Designing an antibody Fv against a Dreissena polymorpha Sushi domain-containing protein

The target is a Sushi domain-containing protein from Dreissena polymorpha, possibly a single domain of it: MFLDCGSPVPTAKSTVTYGETKVGSKALVDCTIGYEINSTTDTMTCRQNGTWGPEITCFKTGLLQCV

The starting Fv, numbered sequentially along each chain, is: VH: QVQLPESGPRLVKPSETLSLTCSVSGESITNDRDIWTWIRQHPGKGLEWIGNIYSSSLTRYSPSLKTRLTISIDTSKNQFYLRLNSATAADTAVYYCARRKLLDENPEGDYYAIDVWGQGTTVTVSS VL: DIVMTQSPLSLPVTPGEPASISCRSSQSHPNPIASKLVDWYLQKPGQSPQLLIYLASNRFSGVPDRFSGSGSGTYFTLKISRVEAEDVGVYYCMQNLKNPLTFGQGTKVEIK

All structures and binding outcomes here are predictions from modeled complexes, not measurements.

What happens with VH Y54F and VL H29L? VH Y54 rests against target K26 and L28 and hydrogen-bonds to T43, while VL H29 grazes target N38 and S39. The variant performs about the same in silico and is set aside. The phenylalanine keeps the packing without the hydrogen bond, and the leucine finds no steady contact, suggesting that the hydroxyl is dispensable.

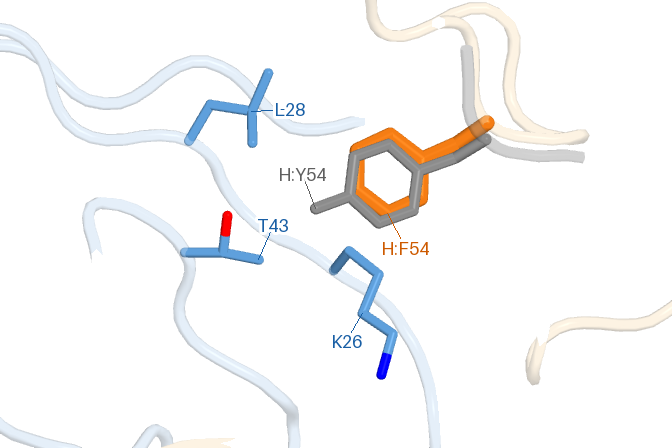
VH Y54F beside target K26, L28 and T43, with the old side chain gray, the new one orange and target residues blue. Each close-up shows one of several predicted models, with close polar atoms joined by dashes; the text goes by what most predictions agree on, which may be fewer bonds.

What does VL A34R do, replacing an alanine that touches target T40? It is predicted to strengthen binding greatly, and the variant becomes the parent sequence. The arginine lies along target I37, N38 and S39, hydrogen-bonding to the backbone of I37 and S39. Its reach and hydrogen-bond donors probably suit this exposed backbone.

The pose also shifts. VH D110 now meets target T40 and P54, and VL H29 bonds to target E36, while VH Y54, E108 and Y112 lose their hydrogen bonds to the target.

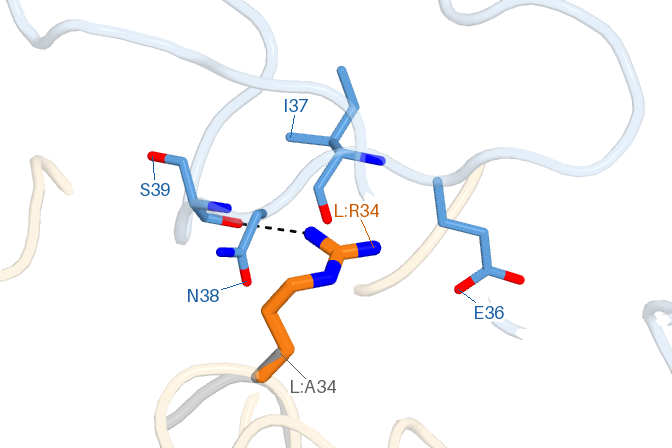
VL A34R near target E36, I37, N38 and S39, with the old binder overlaid on the new pose.

How do VH D32W and VL L37F fare? VH D32 touches target G24 and bonds through its backbone to target K26, while VL L37 sits against target T40. The variant underperforms badly in silico and is dropped. The pose moves, the tryptophan retains only packing against target K26, and the phenylalanine makes faint contact. VH L58 also leaves target T17 and Y18. Either new ring may be too bulky.

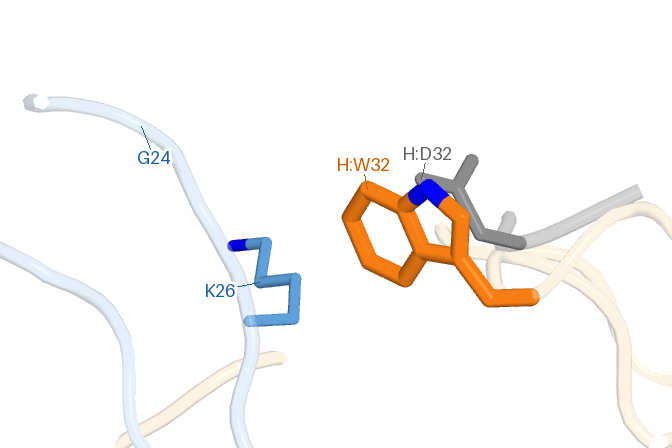
VH D32W near target G24 and K26, with the old binder overlaid on the new pose.

What about VH T59A and VH E108Y, where the old residues only brush target L28 and T40, respectively? The pair is predicted to weaken binding sharply and is discarded. The alanine still brushes target L28 and the tyrosine skims target N38 to T40, but VH L58 loses target T17 and VH D110 loses target P54. The cost may be indirect, and either swap could be responsible.

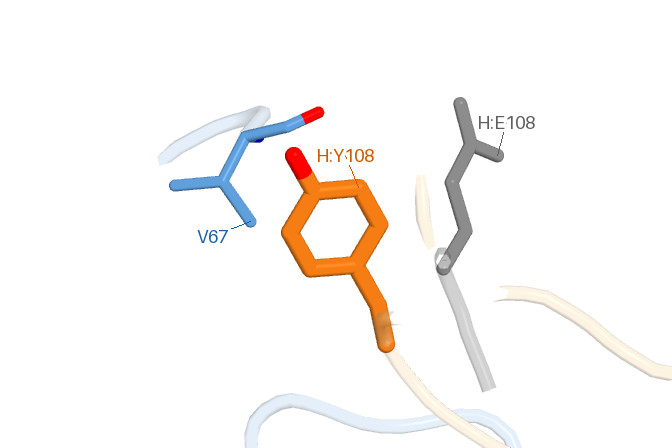
VH E108Y with target V67.

What follows from VH L58E and VL K98H? VH L58 nestles among target T17, Y18, K26 and L28, and VL K98 forms a salt bridge with target E36. The variant greatly underperforms the parent sequence in silico. Its pose is too uncertain to read contacts from, though burying a charge and weakening a salt bridge are both plausible costs.

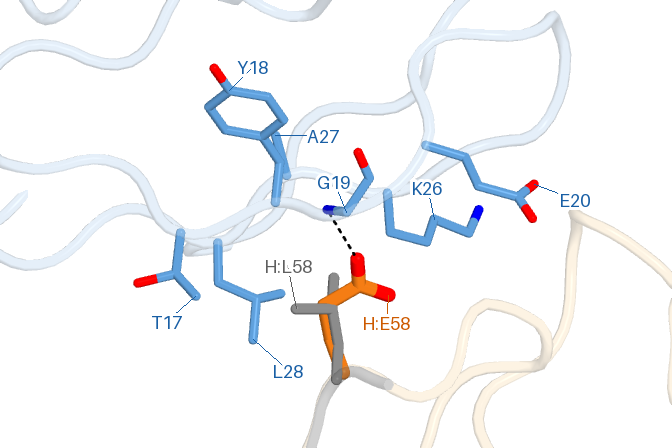
VH L58E with target T17 to E20 and K26 to L28.

Does VL L37I matter, exchanging the leucine against target T40 for its isomer? It is predicted to weaken binding substantially, so leucine stays. Isoleucine still touches target T40, but VL H29 and I33 lose packing with target E36 and S39, respectively, while other contacts appear. Branching nearer the backbone may disturb the loop, although the contacts give no clear explanation.

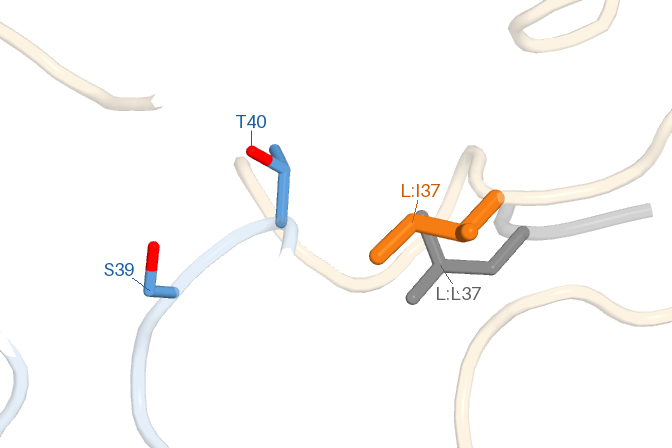
VL L37I beside target S39 and T40.

And VH Y112F, where the tyrosine lightly touches target K26, T41 and T45? This variant underperforms by a wide margin in silico and is dropped. Phenylalanine grazes only target T41, and, despite gains elsewhere, VH D110 loses target P54 and VL I33 loses target S39. The hydroxyl may help position the loops, but its faint contacts hardly explain so large an effect.

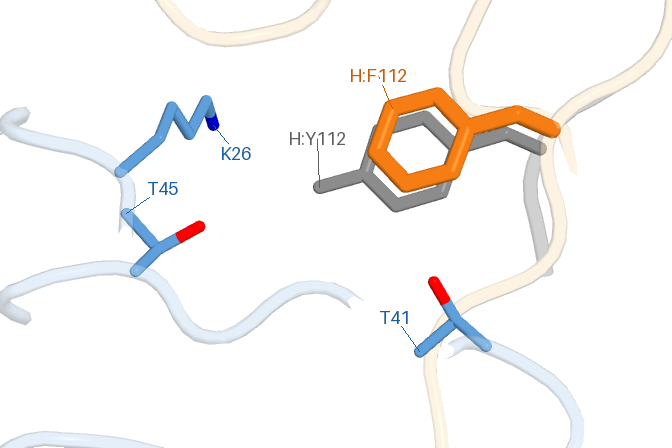
VH Y112F near target K26, T41 and T45.

How about VH R60K with VL N31L? VH R60 lies against target L28, bonds to the backbone of V29 and forms salt bridges with D30 and D42. VL N31 hydrogen-bonds to target N38. Binding is predicted to weaken greatly, and neither swap is kept. Lysine holds target L28 and D30 but loses V29 and D42, while leucine merely rests against target N38. Arginine's broad charged group probably spans partners that lysine cannot, though the VL swap may share the blame.

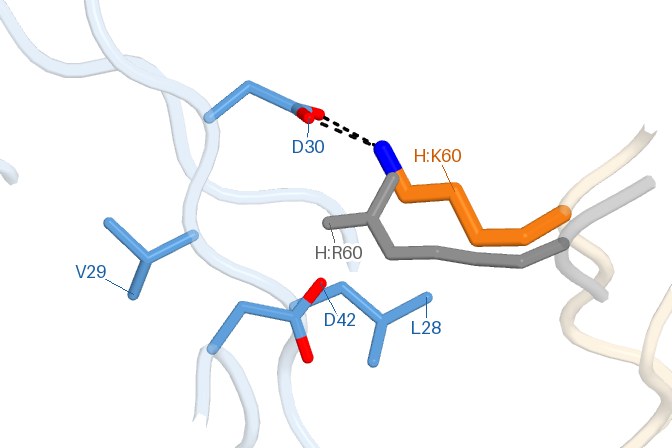
VH R60K with target L28, V29, D30 and D42.

What comes of pairing VH L58F with VL L37F? The VH leucine contacts target T17, Y18, K26 and L28, and the VL leucine contacts target T40. In silico the variant underperforms severely, leaving the parent sequence in place. No reliable pose emerges, so crowding by either ring is only a guess.

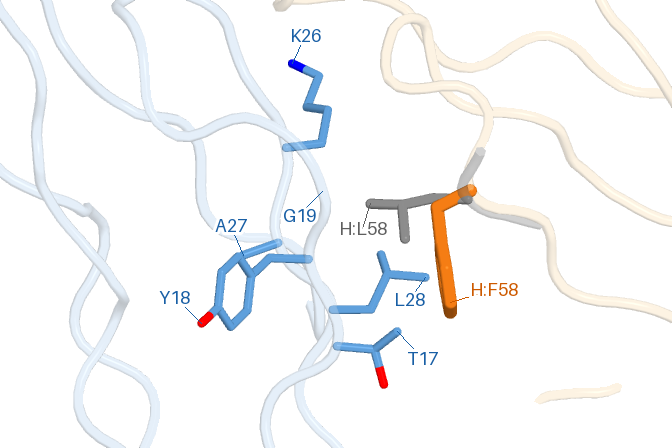
VH L58F near target T17 to G19 and K26 to L28, with the variant overlaid on the earlier design's pose.

What if VL I33G removes the side chain that leans on target S39? The swap is predicted to weaken binding markedly and is rejected. Glycine only skims target T40, and VL H29 trades its hydrogen bond to target E36 for packing elsewhere. Lost packing and a more flexible loop are likely causes.

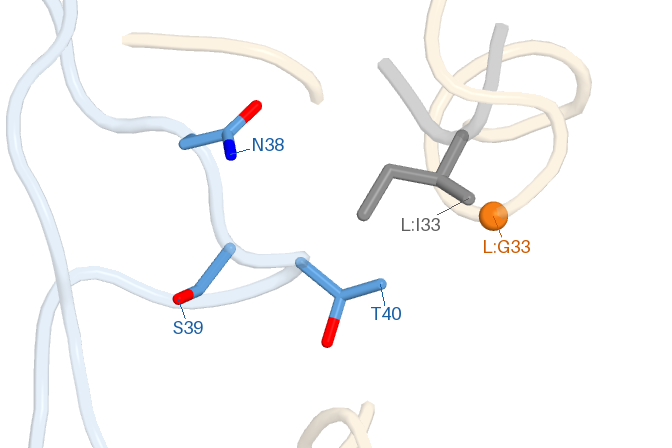
VL I33G beside target N38, S39 and T40.

How does VH L58N do alone, replacing the leucine among target T17, Y18, K26 and L28? It underperforms heavily in silico, so leucine remains. The model settles on no dependable pose. Since variants with charged, aromatic and polar replacements all fare poorly, this patch appears to prefer a medium-sized aliphatic side chain, though only asparagine is tested alone.

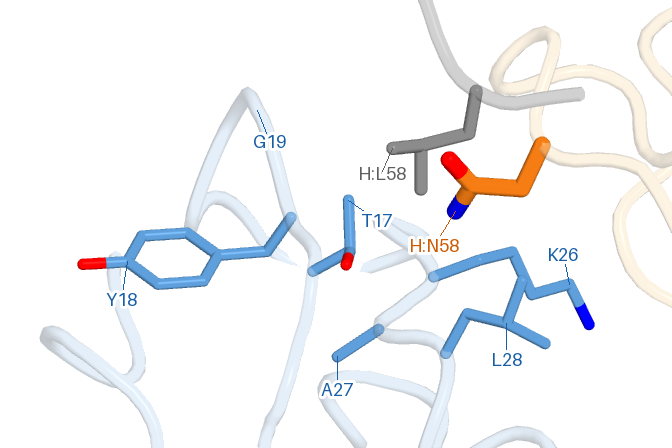
VH L58N with target T17 to G19 and K26 to L28.

What do VH E108N and VH I114M bring? The glutamate grazes target T40, and the isoleucine has no lasting target contact. Together they are predicted to strengthen binding, and both enter the parent sequence. The backbone of VH N108 bonds to target S39 and T40, while the methionine makes no steady contact. VH I35 gains packing with target K26, and VL R34 loses its bond to target I37. The VH loop may sit more favorably, but neither swap can be credited alone.

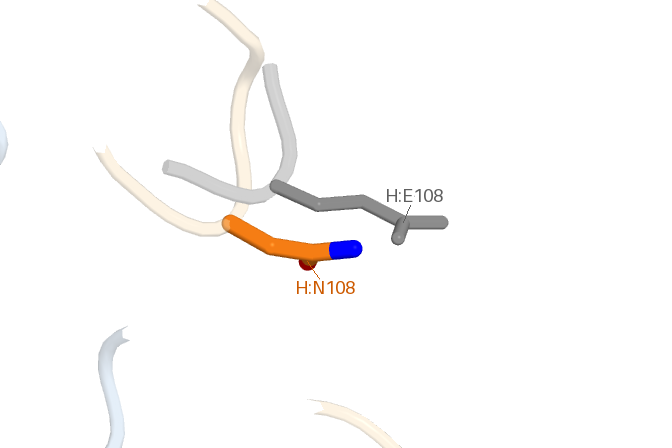
VH E108N, with no target residue close enough to draw.

What happens with VH D32S and VL N31S? VH D32 touches target G24 and bonds through its backbone to target K26, while VL N31 bonds to target N38 and touches L64. The variant outperforms the parent sequence in silico and replaces it. VH S32 keeps the aspartate's contacts, whereas VL S31 has no steady partner. These contacts do not explain the gain.

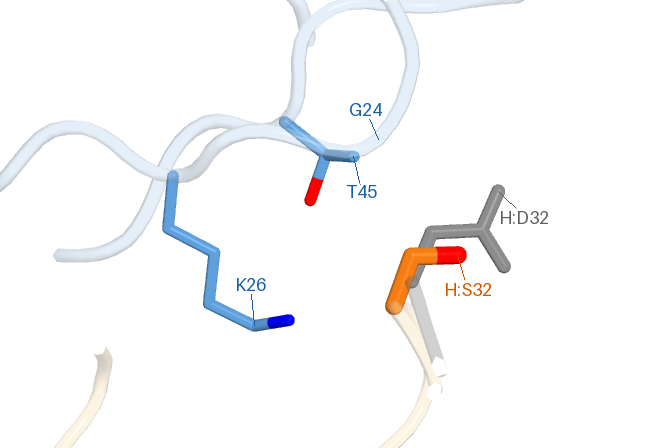
VH D32S near target G24, K26 and T45.

Do VH N31S and VH P107E make a difference? The asparagine brushes target K26, and the proline has no regular target contact. Predicted binding is essentially unchanged, so the parent sequence stands. Serine still brushes target K26, glutamate finds no partner, and VL S31 picks up target L64. Both swapped positions seem peripheral.

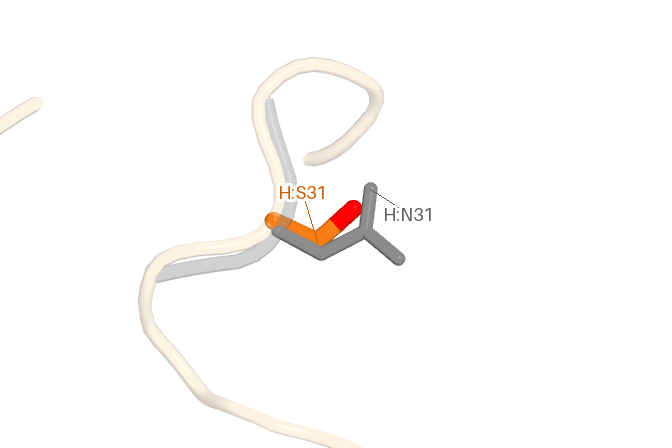
VH N31S, with no target residue close enough to draw.

What about VH Y54S, where the tyrosine lies against target K26, L28 and T43? It is predicted to weaken binding greatly and is not kept. Serine reaches only target K26, and VH D34 loses its backbone bond to that residue. Because the earlier variant with phenylalanine performs about the same as its parent, the ring probably matters more than the hydroxyl.

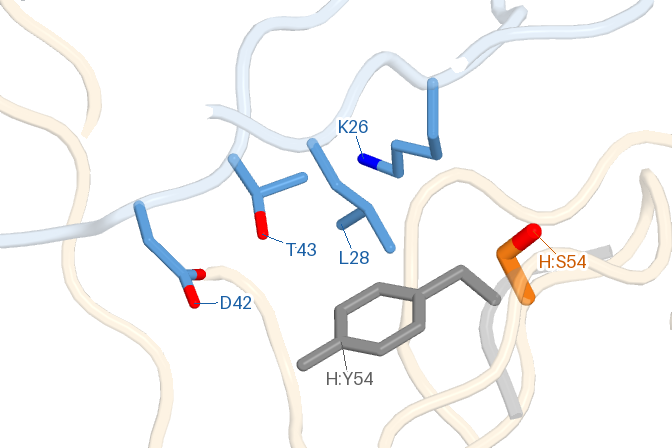
VH Y54S with target K26, L28, D42 and T43.

The best design carries VH D32S, E108N and I114M with VL N31S and A34R, and it far outperforms the start in silico: VH: QVQLPESGPRLVKPSETLSLTCSVSGESITNSRDIWTWIRQHPGKGLEWIGNIYSSSLTRYSPSLKTRLTISIDTSKNQFYLRLNSATAADTAVYYCARRKLLDENPNGDYYAMDVWGQGTTVTVSS VL: DIVMTQSPLSLPVTPGEPASISCRSSQSHPSPIRSKLVDWYLQKPGQSPQLLIYLASNRFSGVPDRFSGSGSGTYFTLKISRVEAEDVGVYYCMQNLKNPLTFGQGTKVEIK

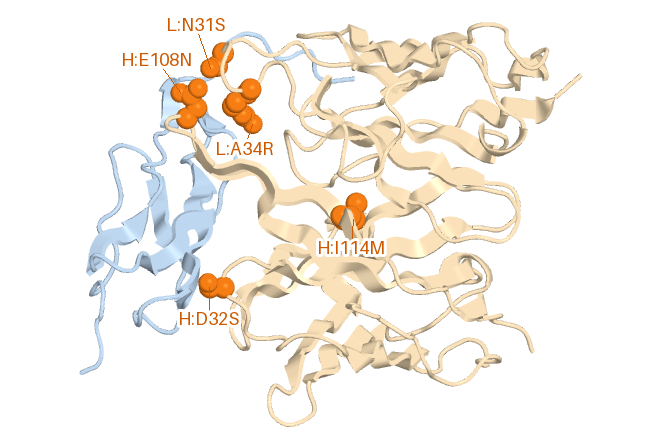
The whole final complex, with the target pale blue, the binder pale orange and side chains that differ from the start as orange spheres.

Against this target, the predictions favor a binder that covers the surface around target K26 and L28 while holding the stretch from E36 to T40. On the first surface, they favor an aromatic ring at VH 54, leucine at VH 58, and arginine at VH 60 to reach target D30 and D42. Along the second, the clearest gain comes from arginine at VL 34, which in the final model bonds to the backbone of target S39 and forms a salt bridge with target E36. VL I33 and L37 supply packing beside it.

VH S32, D34, N108 and D110 bond through their backbones, and the favored variants carry compact, neutral polar residues at VH 32 and 108, though always with a companion swap. The predictions disfavor variants with bulky rings at those two positions, a polar residue at VH 58, or a much smaller side chain at VH 54 or VL 33. They also argue for keeping VL L37 and VH Y112, where even conservative swaps carry a large predicted cost.